Substitutions in a minibinder against a bacterial DUF433 domain-containing protein

Target, a DUF433 domain-containing protein or one domain of it: MGGEACIRKTRIPVWLLVSYRCQGASDAHILEGHLDLSAADLVNAFSYADAHFDEIETAIREQEEA

Starting binder: NLEKRLLRDAAAASKKHDTPDVKDISLDYDVLFVYFGFLRFKRAKGKKVSKKIKKNTLKDFDKAIAKAKKLAKKYPEFKRILKLLKELRKEVQ

The two are predicted to dock like this:
């Protein structure tokens, strides 16, 4: 996963969840199709993103520029 | 739909086999489903997905496919999981 911040006990990058939310997806929609992803995981991911804004914005920009 | 069928089959296999290799592919399912869900969500809104995200999504499918091939030699239920992964991968393209 390129050493990116991930949700604890998963391989899901925080930037990806932030991007998903930025596209207008509800938390319920994001959680619907996942085996072990919880609402608490989303809260933790979004809290991390709030505390690490520049890191996450850079990651999103790099992924979306191609 | 194929995604829900895969989720059900993957959950059943994880309950049946509490082994490191089954746990490993389950972690990959989570990543791949977030990428896949994100990609489908953007396309439903008429937006393009970046080439990098599309490439990464295909890469995650290929990792899961490779692991499912190995697991299918040990646990026959992964033969169906492998087939479903291959079918879903086609939708990324």
């Amino acid at each position: 996963m390129g050493g990116e911040a991930c949700i604890r006990k998963t391989r899901i990058p925080v930037w990806l969840l932030v991007s998903y939310r930025c596209q207008g997806a509800s938390d319920a929609h994001i959680l619907e199709g996942h085996l072990d992803l919880s609402a608490a995981d989303l809260v933790n991911a979004f809290s991390y993103a709030d505390a690490h804004f520049d890191e996450i914005e850079t990651a999103i920009r790099e992924q979306e520029e191609a | 739909n194929l995604e829900k069928r895969l989720l059900r089959d993957a959950a059943a296999a994880s309950k049946k086999h509490d082994t490191p290799d089954v746990k490993d592919i389950s972690l990959d399912y989570d990543v791949l489903f977030v990428y896949f869900g994100f990609l489908r969500f953007k396309r439903a809104k008429g937006k393009k997905v970046s080439k990098k995200i599309k490439k990464n999504t295909l890469k995650d499918f290929d990792k899961a496919i490779a692991k499912a091939k190995k697991l299918a030699k040990k646990y026959p239920e992964f033969k169906r999981i492998l087939k479903l992964l291959k079918e879903l991968r086609k939708e990324v393209q």

All structures and binding outcomes below come from computation, and none has been measured.

1. In silico, K67L should greatly raise affinity for the target. In the starting design, K67 on binder helix 3 lies near target R11, putting like charges close together. Leucine makes no lasting contact with the target, so the benefit plausibly comes from relieving that repulsion. Other contacts shift too: binder L7 meets target H34, and binder A10 and I25 meet target L35 as Y29 leaves it. Target R11 loses its salt bridge with binder D24 and its packing with binder L27. This variant becomes the template, the design on which further substitutions are made.

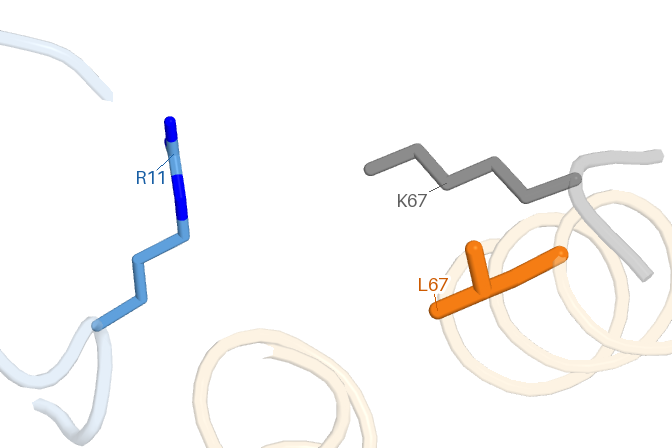
Binder substitution K67L beside target R11, with the old side chain in gray, the new one in orange and the target residue in blue. Here and below, any dashes link polar atoms that lie close in one sampled model; a bond that most other predictions lack is treated as absent in the text.

2. Variant V31A/V34M/F38H/L67K -> predicted affinity gain. On binder helix 2, the smaller A31 keeps target R11 but lets go of I12. M34 retains target I12, L16 and H34 and reaches Y20 and I30, giving up L17 and a backbone hydrogen bond to H34. A long, flexible methionine seems suited to this largely hydrophobic patch. Binder H38 stays against target L16, S19 and Y20, exchanging the Q23 contact for a hydrogen bond to S19 that a phenylalanine ring cannot make.

L67K restores the original lysine near target R11, and the contacts of binder D24 and L27 with R11 return. The advance over the starting design therefore belongs to the helix 2 substitutions as a group, though their separate shares are unknown. This variant is the new template.

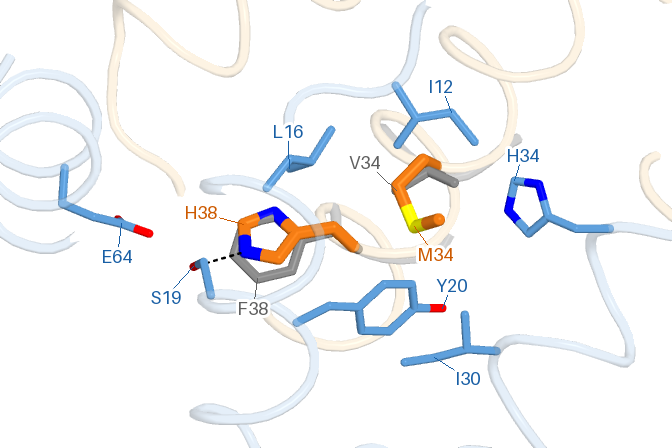
Binder substitutions V34M and F38H among target I12, L16, S19, Y20, I30 and H34.

3. After Y35D, the binder is predicted to hold the target far more loosely than the template does. Y35 on binder helix 2 rests against target W15 and L16, whereas the aspartate variant cannot be placed reliably on the target. The likely cost is twofold: a broad aromatic surface disappears, and a charge that prefers water is set against hydrophobic side chains. The template keeps Y35.

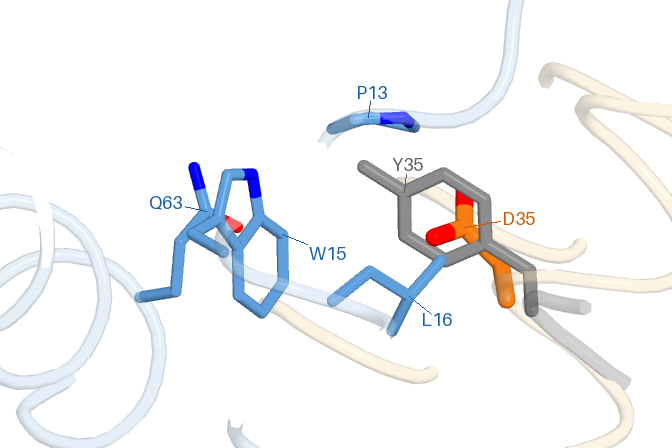
Binder substitution Y35D laid onto the template's pose, with target P13, W15, L16 and Q63.

4. The D21M/H38F/F41L/K47R variant is modelled as a worse binder than the template. Binder position 21 has no persistent target contact with either side chain, and R47 in the binder loop keeps the hydrogen bond that lysine makes to target Q23. On helix 2, F38 loses the hydrogen bond to target S19 while adding contact with Q23 and a backbone hydrogen bond to Y20. Binder L41 covers target Y20 and Q23, but not G24, A25 or H29 as F41 does. Binder L7 also parts from target G33, and binder I53 from target W15. This variant alone cannot assign the loss to any one substitution, and the template is unchanged.

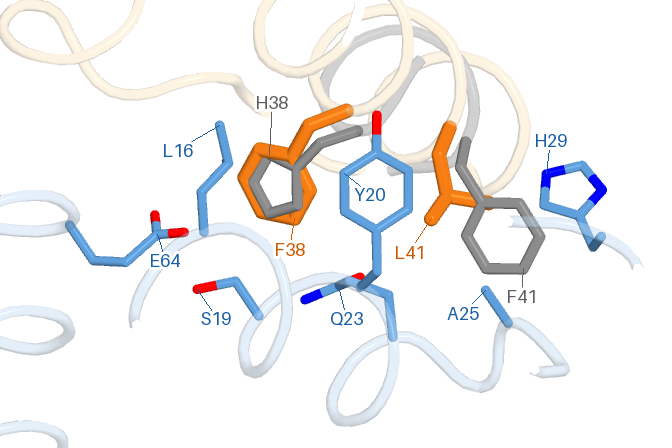
Binder substitutions H38F and F41L with target L16, S19, Y20, Q23, A25 and H29.

5. In silico, A31L/K45L/S50D/K52D should sharply lower affinity for the target. In the template, binder A31 lies against target R11 and binder K45 against target Q23. Binder loop residue S50 hydrogen-bonds to the backbone of target Q63 and touches E64, while K52 on binder helix 3 leans on Q63. The variant yields no dependable binding geometry, so its contacts are unknown. The new aspartates may be repelled by the acidic end of the target around E64, or leucine may crowd position 31, but these effects cannot be separated. None of the substitutions is kept.

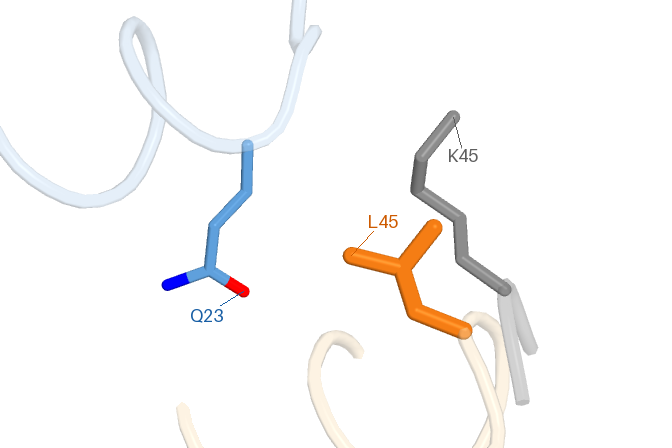
Binder substitution K45L next to target Q23.

6. Variant K45S -> predicted affinity roughly at parity. K45, near the end of binder helix 2, rests on target Q23, and the shorter serine has no regular partner on the target. That contact appears dispensable, perhaps because binder K42 and K47 also engage Q23. The template retains K45.

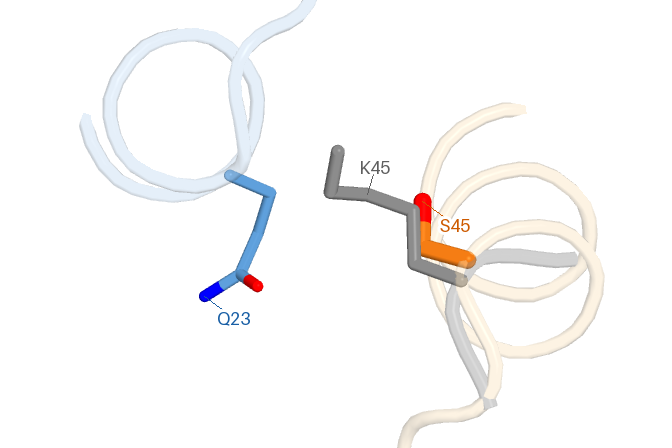
Binder substitution K45S next to target Q23.

7. After L7F, the binder is expected to grip the target about as tightly as the template does. L7 on binder helix 1 sits against target loop residues G33 and L35, and phenylalanine extends this to H34. Binder Y29 gains contact with target L35, and binder D30 gains packing and a backbone hydrogen bond with target H34, while binder I53 loses target W15. The site seems to accept a larger hydrophobic side chain without rewarding the added contacts. L7 stays.

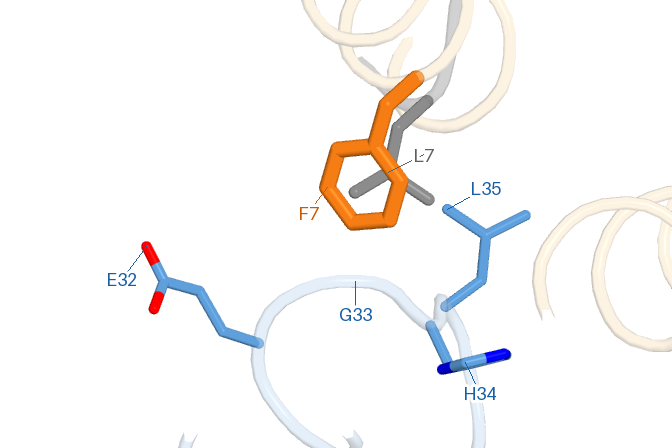
Binder substitution L7F alongside target E32, G33, H34 and L35.

8. The D30A/A31V/M34V/H38F variant is computed to be a far worse binder than the template. All of these positions lie on binder helix 2. In the template, D30 touches target I12, A31 touches target R11, M34 fills the patch around target L16 and I30, and H38 hydrogen-bonds to target S19. No trustworthy arrangement of the complex emerges for the variant.

The substitutions at 31, 34 and 38 restore the original residues, so this is the starting design with only D30A added. Undoing the earlier gain probably explains part of the drop. Since the starting design does have a modelled interface, D30 may also help to seat the binder. The template stands.

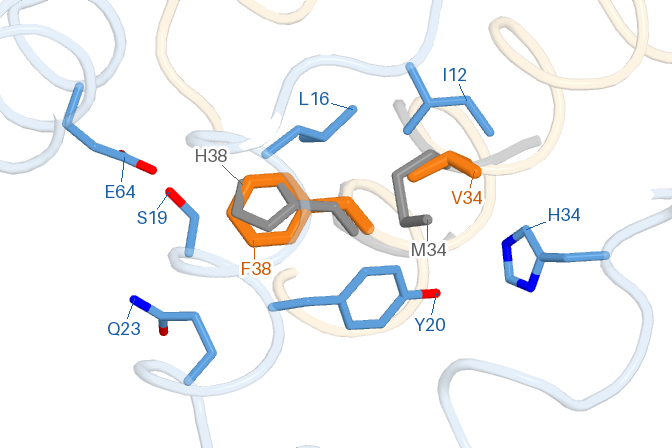
Binder substitutions M34V and H38F among target I12, L16, S19, Y20, Q23 and H34.

9. In silico, K51Y should leave affinity for the target about the same. Position 51 on binder helix 3 only grazes A66, the last residue of the target chain, whether it carries lysine or tyrosine. Elsewhere, binder F33 gains contact with target H34. An aromatic ring probably finds too little surface to bury at this edge of the interface, and the substitution is not carried forward.

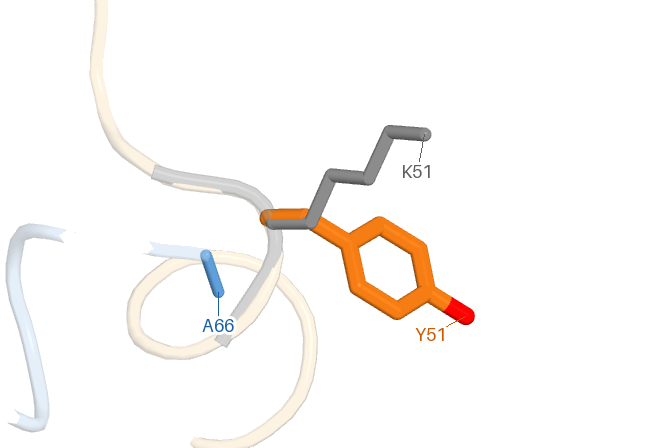
Binder substitution K51Y near target A66.

10. Variant K42F -> large predicted affinity loss. K42 on binder helix 2 lies along target Q23 and forms a salt bridge with target E64. Phenylalanine preserves the Q23 contact but has no charge to offer the glutamate, which is the most direct explanation for the drop. Binder L7 also loses target L35, and a new salt bridge between binder K4 and target E32 evidently does not compensate. The template keeps K42.

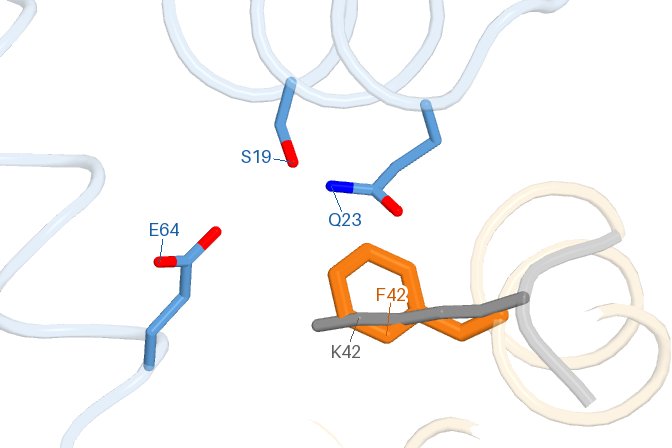
Binder substitution K42F with target S19, Q23 and E64.

11. After F41L, the binder is predicted to hold the target far more tightly than the template does. F41 on binder helix 2 spreads across target Y20, Q23, G24, A25 and H29, whereas leucine confines itself to Y20, Q23 and A25. Farther along the interface, binder L7 gains target H34, and binder A10 and Y29 gain target L35. Binder D30 leaves target I12, and binder G37 loses its backbone hydrogen bond to target Y20. A more compact hydrophobic side chain may let the binder settle closer to the target's H34 and L35 loop.

F41L is also part of variant 4, so the loss there now points to D21M, H38F or K47R, singly or in combination. The F41L variant becomes the template.

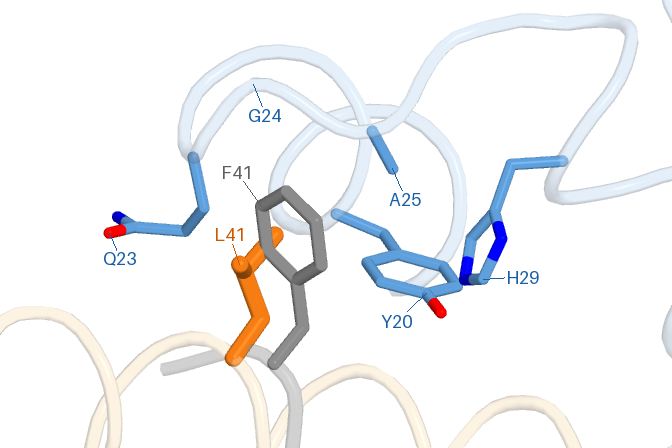
Binder substitution F41L facing target Y20, Q23, G24, A25 and H29.

12. The L27M variant is modelled as a worse binder than the template. L27 on binder helix 2 lies against target R11. Methionine keeps that contact and adds target T10, and binder D30 regains target I12. These contacts do not explain the decline. L27 is retained.

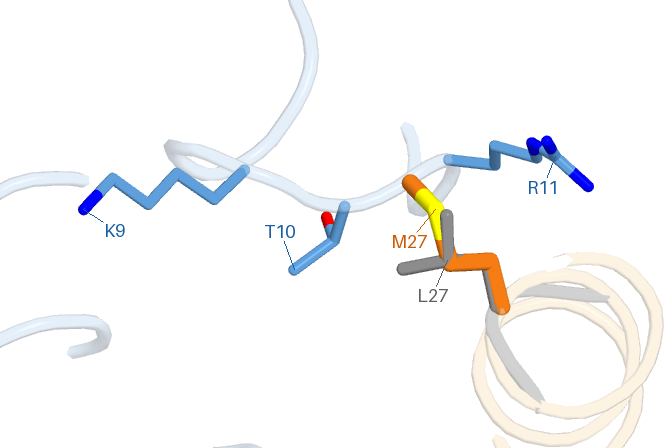
Binder substitution L27M beside target K9, T10 and R11.

13. In silico, L7K should lower affinity for the target. In the current template, L7 on binder helix 1 covers target G33, H34 and L35, while lysine reaches only G33. Binder A10 and Y29 also lose target L35, and binder D30 trades its packing on target H34 for I12. Taken with the tolerance of phenylalanine on the earlier template, this suggests that position 7 needs a hydrophobic side chain to hold the cluster around target L35 together. The template keeps L7.

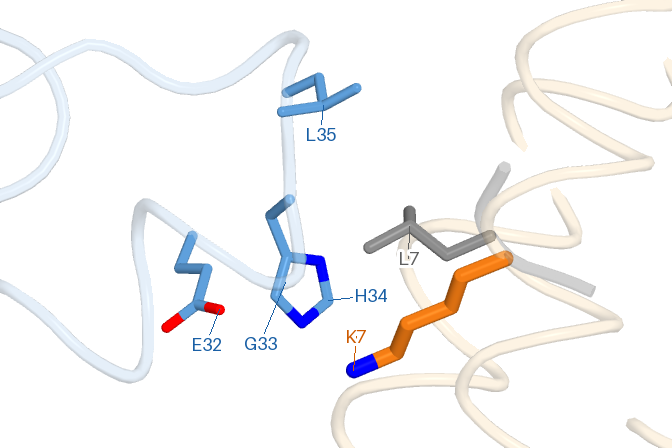
Binder substitution L7K alongside target E32, G33, H34 and L35.

14. Variant F33S -> large predicted affinity loss. The ring of F33 on binder helix 2 rests against target H34, but serine only brushes target G33 and H34. Binder L7, A10 and Y29 all lose contact with target L35, while binder D30 picks up target I12. The phenylalanine seems both to cover the histidine and to support the neighbouring packing, which a small polar residue is poorly equipped to do. F33 stays.

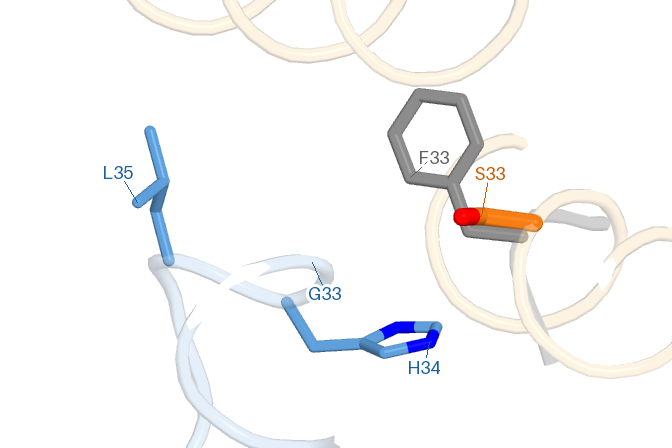
Binder substitution F33S with target G33, H34 and L35.

15. After L27V/F33Y/G37L/K42H, the binder is expected to hold the target far more loosely than the template does. Each new side chain on binder helix 2 still finds a partner: V27 adds target T10 to R11, Y33 adds target G33 to H34, and L37 presses on target Y20, which glycine scarcely reaches. Binder H42 hydrogen-bonds to target Q23 but lacks the lysine's salt bridge to E64. Binder L7 loses target H34 and L35, and binder M34 loses its backbone hydrogen bond to target H34. The missing salt bridge echoes K42F, and bulk at position 37 might push the surfaces apart, but neither cause is isolated here. The variant is set aside.

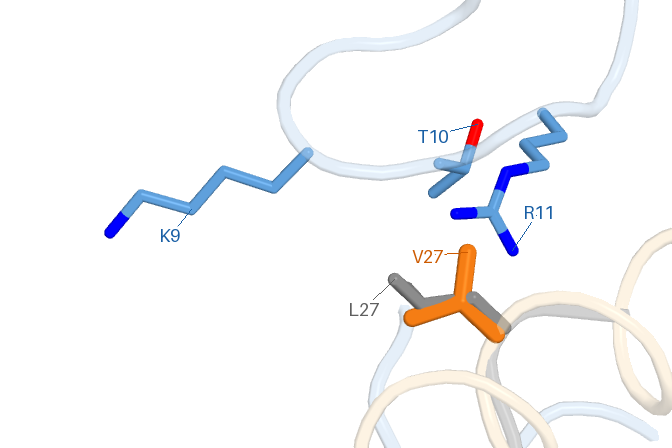
Binder substitution L27V beside target K9, T10 and R11.

16. The L41N variant is computed to be a far worse binder than the template. L41 on binder helix 2 fits against target Y20, Q23 and A25. Asparagine keeps only the Y20 packing and adds a hydrogen bond to the backbone of target Q23. The two side chains are similar in size, so the new bond probably fails to repay the lost hydrophobic contact and the cost of taking an amide out of water. Together with F41L, this suggests a site that suits a nonpolar residue of moderate size. L41 is kept.

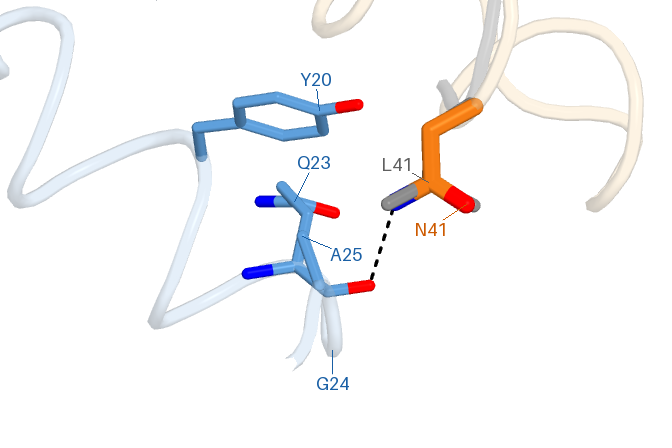
Binder substitution L41N facing target Y20, Q23, G24 and A25.

The best design overall is variant 11, which carries V31A/V34M/F38H/F41L relative to the starting design. It is predicted to bind far better than the start, and its interface is modelled with confidence.

Final binder: NLEKRLLRDAAAASKKHDTPDVKDISLDYDALFMYFGHLRLKRAKGKKVSKKIKKNTLKDFDKAIAKAKKLAKKYPEFKRILKLLKELRKEVQ

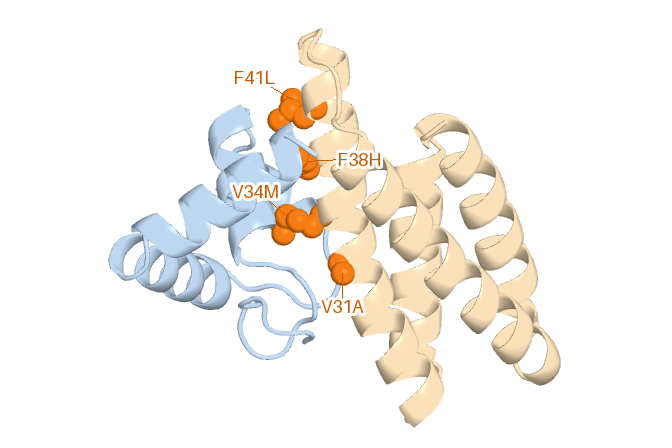
The whole final complex, with the target in pale blue, the binder in pale orange and the side chains that differ from the start as orange spheres.

Against this target, the predictions favor a binder whose helix 2 lays a mostly hydrophobic face across target I12, W15, L16 and Y20. That face carries an aromatic Y35 and a leucine at 41, in preference to phenylalanine or asparagine. A small A31, a flexible M34 and an H38 that hydrogen-bonds to target S19 are favored as a set. At the target's H34 and L35 loop, the predictions favor an aromatic F33 and a hydrophobic residue at binder position 7, and probably D30, which hydrogen-bonds to the loop's backbone in the final model.

Charge pairs flank this core, with binder K42 meeting target E64 and binder D24 and D28 meeting target R11, although those two aspartates are never varied. Beside R11, binder position 27 does better with leucine than methionine. Replacing binder K67 with leucine helps the starting design but is untested in the final one, and binder positions 45 and 51 tolerate the single substitutions tried. The predictions disfavor giving up the salt bridge to target E64, placing charged or small polar residues at binder positions 7, 33, 35 or 41, and loosening the packing around target L35.